# Designing a minibinder against ribosomal protein uL23

The target is large ribosomal subunit protein uL23 from Candidatus Micrarchaeota.

Target sequence: MSILMYPIGTEKAITEISKDNMITYVVDLDSTKYEIKKEFEKQFNVKVDKVRVINTPKNKKHAFIKLKKEFNASDVAMKLKLV

Starting binder: SREAREAEARRRLEGVLAELEALRAEVAAYERRYAGDPEKRRVLRKVRETVDVQITVIRNALERRNYEPVDFYETKYRASVRELREKIRALEAR

Here is the predicted structure of the unmutated complex.
């Protein structure tokens, strides 16, 4: 069972794709930054620079996944049909 | 009822998955047919990668019983299937 649940396609999250080379994902509550990085790299065949996480009041965990500069988050977003 | 709505959402996601899996099989057949054509192979590889990502997303949704985004997947991923088939057919015309 994957810790990556579904991508977030809000207006803010979509802006961050081009601005910050970043994909925003809802992830499993028990996941760690390291697990999120490895699973995302495996699923999308990219390298991740940094993962930040927050727990929301709605009992969800959001991951902000910044890709290394050699990889384009817009390409990932297109495969996910976010753009 | 909630049970009926969830059963319907599951069936809709399974329908999207079936279309993606059918397209995946078509891509595999084209990859074999055009194995000697580097340009067509490159295009087919990108189509396969997109289809594989979308299959993984739908399978994860089904596994976790996450039906909230079903309208999004039906709209966007079925459109994606149509667009990718058109791209493959354009390769045959070349």
């Amino acid at each position: 069972m994957s810790i990556l649940m579904y991508p977030i396609g809000t207006e803010k999250a979509i802006t961050e794709i081009s601005k910050d080379n970043m994909i925003t994902y809802v992830v499993d509550l028990d996941s760690t930054k390291y697990e999120i990085k490895k699973e995302f790299e495996k699923q999308f065949n990219v390298k991740v620079d940094k993962v930040r996480v927050i727990n929301t009041p709605k009992n969800k965990k959001h991951a902000f996944i910044k890709l290394k500069k050699e990889f384009n988050a817009s390409d990932v977003a297109m495969k996910l049909k976010l753009v | 009822s909630r049970e009926a709505r969830e059963a319907e959402a599951r069936r809709r996601l399974e329908g999207v998955l079936a279309e993606l899996e059918a397209l995946r099989a078509e891509v595999a057949a084209y990859e074999r047919r055009y194995a000697g054509d580097p340009e067509k192979r490159r295009v087919l590889r990108k189509v396969r990668e997109t289809v594989d990502v979308q299959i993984t997303v739908i399978r994860n949704a089904l596994e976790r019983r996450n039906y909230e985004p079903v309208d999004f997947y039906e709209t966007k991923y079925r459109a994606s299937v149509r667009e990718l088939r058109e791209k493959i057919r354009a390769l045959e015309a070349r």

All structures and binding changes described here are computational predictions, and none was checked by experiment.

## Around target Y6 and K81

The first variant, P69M + K76N, has higher predicted affinity than the starting design. In the binder's loop, P69 has no stable partner, whereas M69 rests against target Y6. In helix 3, N76 touches target K81 as K76 did. Binder N60 also gains a hydrogen bond to target S2, and binder E68 settles against target Y6. Covering an aromatic ring and removing a positive charge beside a lysine could both help, but their effects are not separated. This variant becomes the running best.

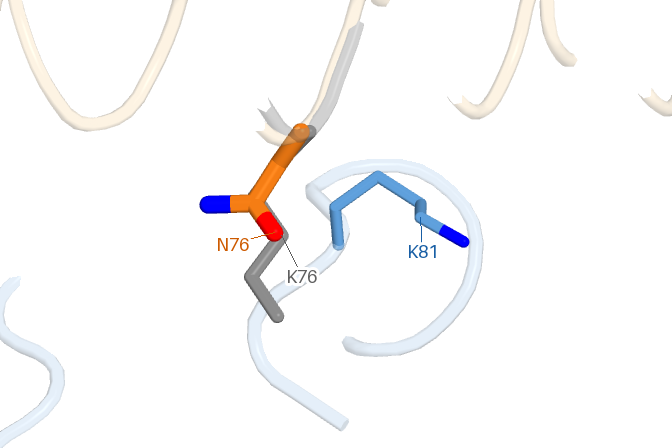
K76N beside target K81, with the old side chain in gray, the new one in orange and target residues in blue. Here and below, any dashes link polar atoms that lie close in one sampled model; the text follows the consensus of the predictions, so the two can differ.

With F72H, the modelled interaction gets much weaker. The phenylalanine in helix 3 lies against target K81; histidine gives up that contact and hydrogen-bonds to the backbone of target L80. In this setting, the polar bond apparently cannot replace the lost packing, and F72 stays.

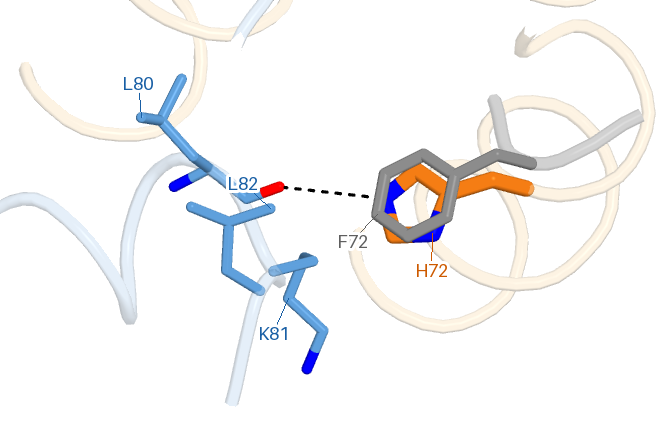
F72H with target L80, K81 and L82.

A29G leaves predicted affinity essentially unchanged. Neither residue at this helix 1 position makes a lasting target contact, and the accompanying loss of packing between binder N60 and target S2 has no evident cost. The mutation is not kept.

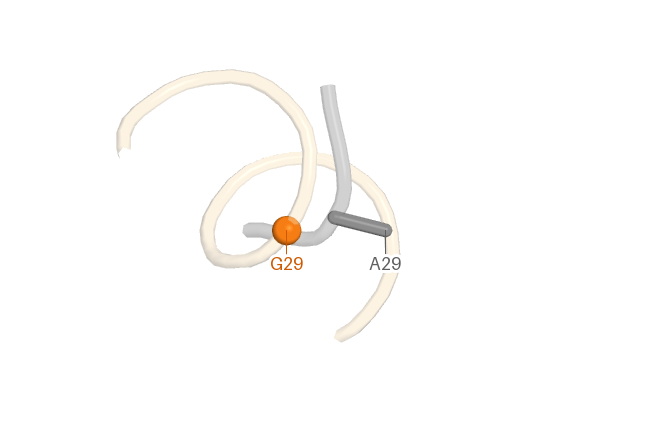
A29G, with no target residue near enough to draw.

## The end of helix 2 and the loop

E63K + N66Y + E68Q underperforms the running best in silico. Binder E63 lies against target M1 and hydrogen-bonds to the backbone of M1 and S2. Binder E68 touches and hydrogen-bonds to target Y6 and forms a salt bridge with target K60. K63 and Q68 hold none of these contacts, while Y66 simply preserves the contact with target Y6. Losing the two carboxylates is the likely cost, and the variant is dropped.

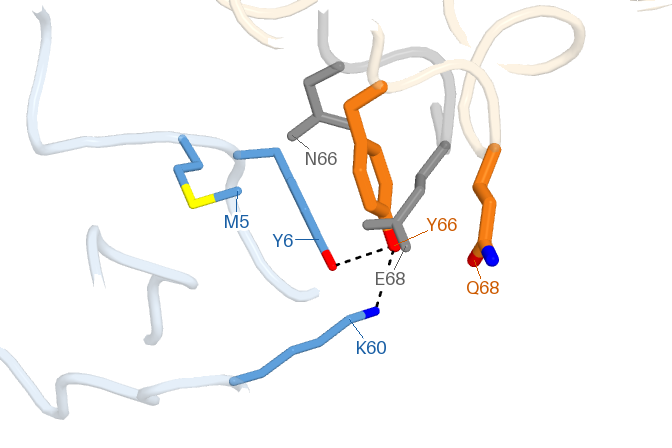
E68Q and N66Y with target M5, Y6 and K60.

E63M alone makes predicted affinity much lower, and the binder can no longer be placed reliably. Methionine is similar in length to glutamate but is a poor hydrogen-bond acceptor, which suggests that the target's exposed N-terminal backbone needs a polar partner. E63 is retained.

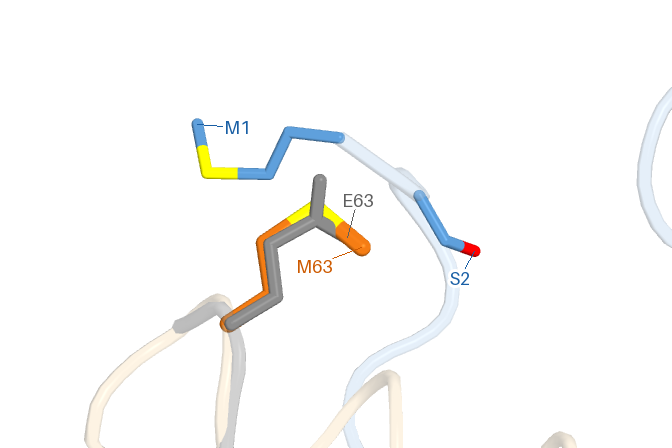
E63M overlaid on the earlier design's pose, with target M1 and S2.

## Along helices 2 and 3

R41A + T56A + Y77F outperforms the running best in silico and replaces it. Binder position 41 has no regular target contact either way, and A56 only grazes target Q43, which T56 leaned against. F77 stays against target K81 but loses the tyrosine's contacts with L80, including a backbone hydrogen bond. The salt bridge from binder E49 to target K79 also goes, as does packing between binder N60 and target S2. These losses do not explain the gain, and no single mutation can be credited.

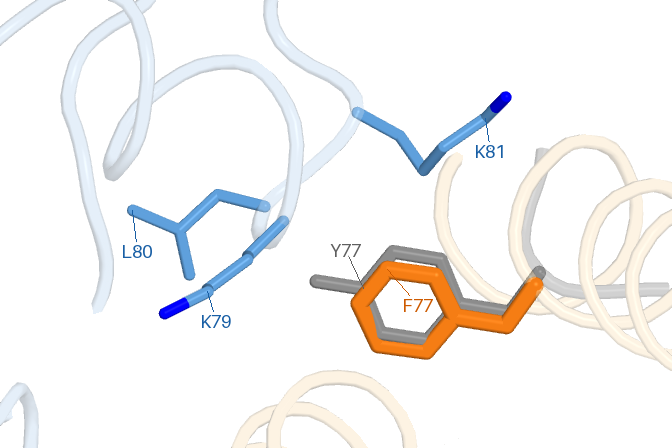
Y77F with target K79, L80 and K81.

For E49T + T50E + N60Y, predicted affinity is far lower, and the binding pose is uncertain. In the running best, E49 brushes target K79, T50 rests against it, and N60 hydrogen-bonds to target S2 and the L4 backbone. A bulky tyrosine may not fit where the small amide does, though the other two mutations could also be responsible. All three are discarded.

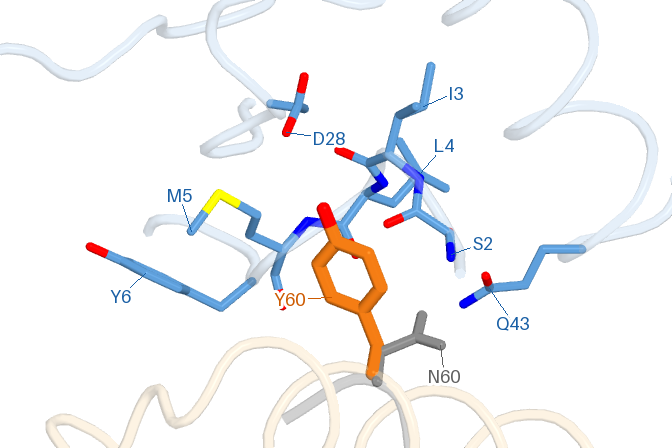
N60Y overlaid on the earlier design's pose, with target S2, I3, L4, M5, Y6, D28 and Q43.

E68D + N76E + F77Y also makes the modelled interaction much weaker. Y77 recovers its hydrogen bond to the target L80 backbone, and E76 touches target K81 without forming a salt bridge. D68, one carbon shorter than glutamate, loses the salt bridge to target K60 and hardly reaches Y6. That lost reach is a plausible cause, and the running best stands.

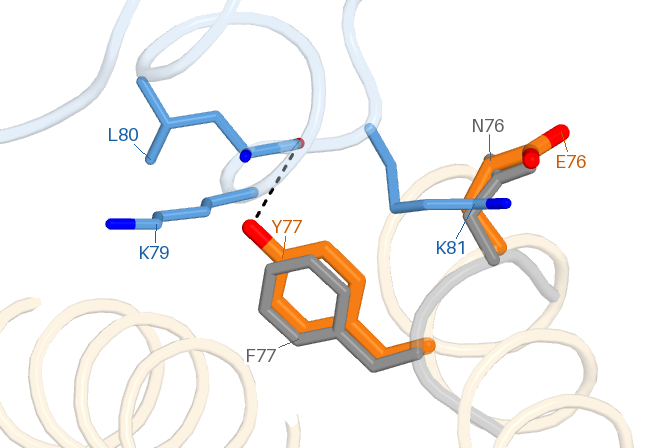
F77Y and N76E with target K79, L80 and K81.

F72A underperforms by a wide margin in silico, with no trustworthy pose. A methyl group presumably cannot cover the hydrocarbon stem of target K81 as the ring does, so F72 remains.

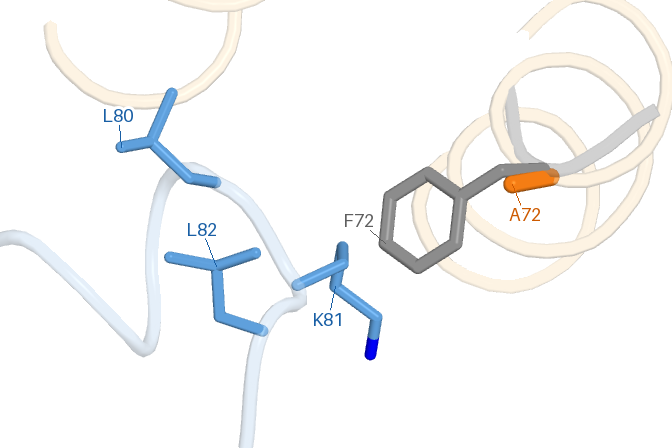
F72A overlaid on the earlier design's pose, with target L80, K81 and L82.

## Positions outside the contact surface

With E74D, predicted affinity is higher. Neither acid at this helix 3 position engages the target. Binder N60 shifts its hydrogen bond from the side chain of target S2 to its backbone, but that offers no clear explanation. D74 joins the running best.

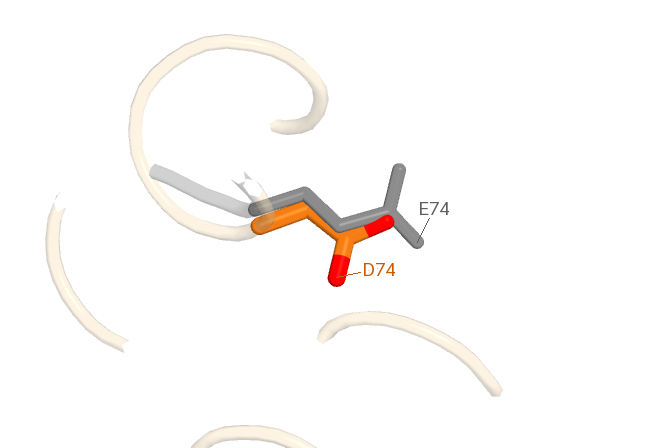
E74D, with no target residue close enough to show.

The modelled interaction gets stronger with R45A, which is carried forward. This helix 2 position has no steady partner before or after, and binder N66 loosens its contact with target Y6, so contacts do not account for the gain. Removing a positive charge might ease repulsion from the target's lysines, and alanine favors helices, but both ideas are inferences.

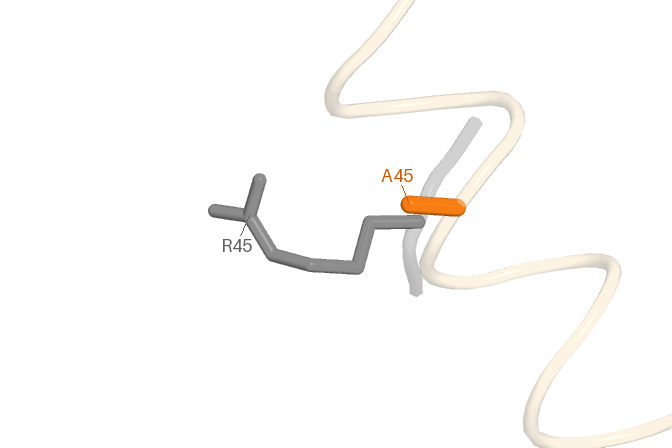
R45A, with no target residue within drawing range.

## The loop and helix 3

N66T + F72H outperforms the running best in silico, and both mutations are adopted. T66, like N66, only skims target M5 and Y6. H72 again hydrogen-bonds to the target L80 backbone, but this time it keeps the ring's contact with K81 and adds one with L82. Binder A56 and N60 both engage target Q43, and N60 returns to the side chain of target S2.

Earlier, F72H alone was predicted to be very costly. Either T66 or the mutations accepted since may let histidine add its bond without sacrificing packing. A mutation's effect can depend on the rest of the binder.

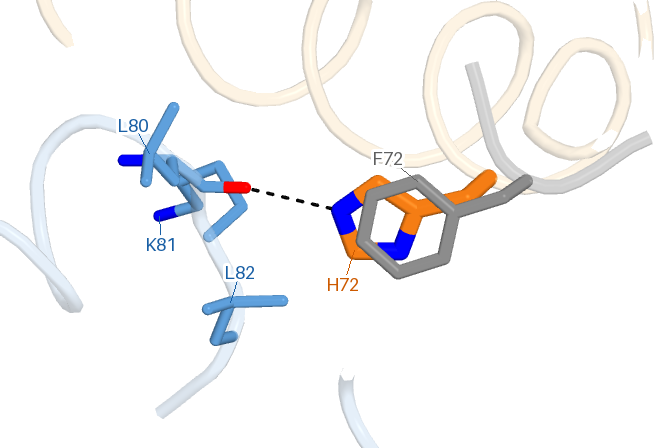
F72H alongside target L80, K81 and L82.

Predicted affinity is much lower for E68W + E83W, and no dependable pose emerges. The pair removes two salt bridges, from E68 to target K60 and from E83 to target K81. Tryptophan supplies no matching charge and may crowd either site. Both glutamates stay.

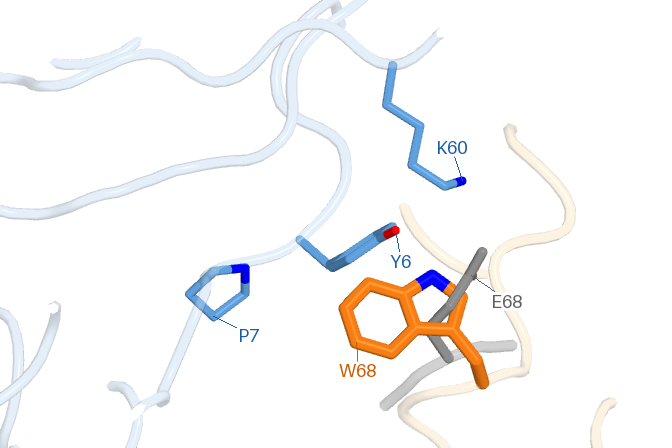
E68W overlaid on the earlier design's pose, with target Y6, P7 and K60.

With E68D + F77L, the modelled interaction gets weaker. D68 keeps its contact and hydrogen bond with target Y6 this time, but again misses K60. L77 only brushes target K79 and K81, whereas F77 now lies against L80 and K81. New contacts from binder V57 to target L80 and binder M69 to target P7 apparently do not compensate, and the variant is set aside.

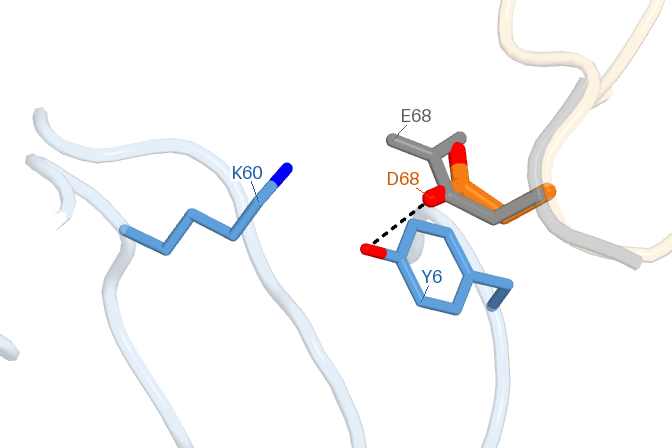
E68D with target Y6 and K60.

H72I falls far behind the running best in silico. Isoleucine holds none of the histidine's contacts with target L80, K81 and L82. Binder N60 and E63 also lose hydrogen bonds to target S2, although N76 gains one to the target K81 backbone. Together with F72A, this suggests that the site suits a flat ring, and that hydrophobicity alone is insufficient. H72 is kept.

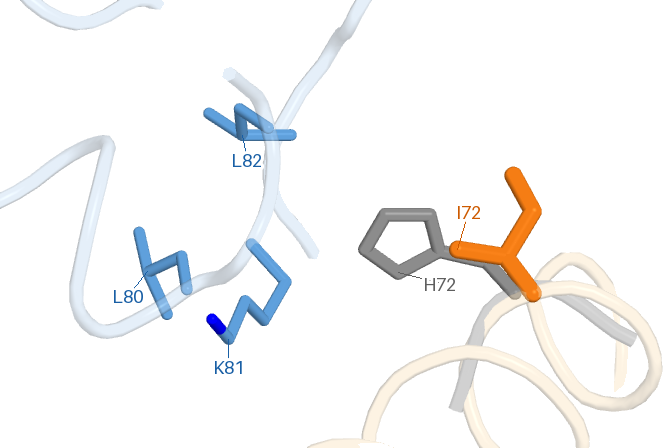
H72I with target L80, K81 and L82.

## Around target D28

R64E makes predicted affinity much lower. Binder R64 lies against target M1, M5 and D28, hydrogen-bonds to the S2 backbone and forms a salt bridge with D28. Glutamate loses all of this and pairs with target K58 and K60 instead, while binder E63 loses its bond to the S2 backbone. Repulsion from D28 probably contributes, and the new salt bridges do not make up for it. R64 stays.

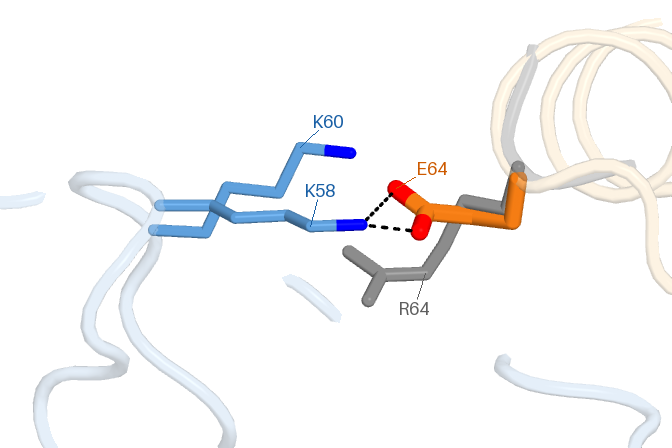
R64E with target K58 and K60, the old binder overlaid on the new pose.

## The whole interface

The best design overall carries R41A + R45A + T56A + N66T + P69M + F72H + E74D + K76N + Y77F. It far outperforms the starting design in silico, and its interface is predicted with confidence.

Final binder: SREAREAEARRRLEGVLAELEALRAEVAAYERRYAGDPEKARVLAKVRETVDVQIAVIRNALERRTYEMVDHYDTNFRASVRELREKIRALEAR

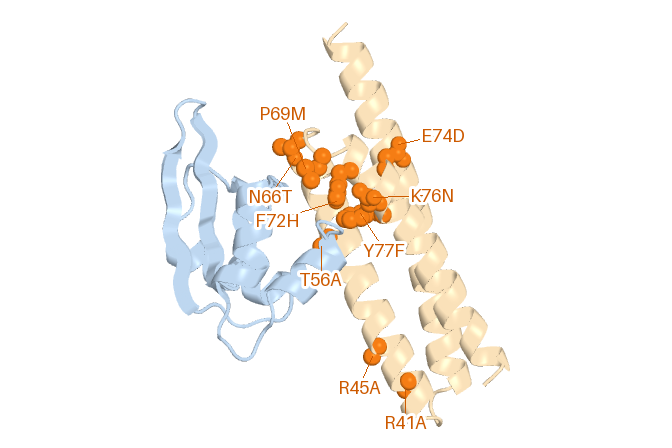
The final complex, with the target in pale blue, the binder in pale orange and side chains that differ from the start as orange spheres.

At the target's N-terminus, the predictions favor a polar cluster: binder E63 accepting a backbone hydrogen bond, R64 pairing with target D28, and N60 linking target S2, L4 and Q43. In the binder's loop, they favor a full-length glutamate at 68 to reach both target Y6 and K60, with M69 against Y6, although these two positions were only changed alongside others.

Around target L80 and K81, they favor a ring at binder position 72, with histidine preferred only in a setting where it both packs and hydrogen-bonds. Binder F77, N76 and S80 surround target K81, and E83 pairs with its charge. On helix 2, E49, T50, V53 and Q54 meet target K79, with V53 also touching F44, though their individual contributions are untested.

The predictions argue against methionine at 63, an acid at 64, and alanine or isoleucine at 72. Less certainly, they disfavor shortening or neutralizing E68, leucine at 77, and bulky aromatics at 60, 68 or 83.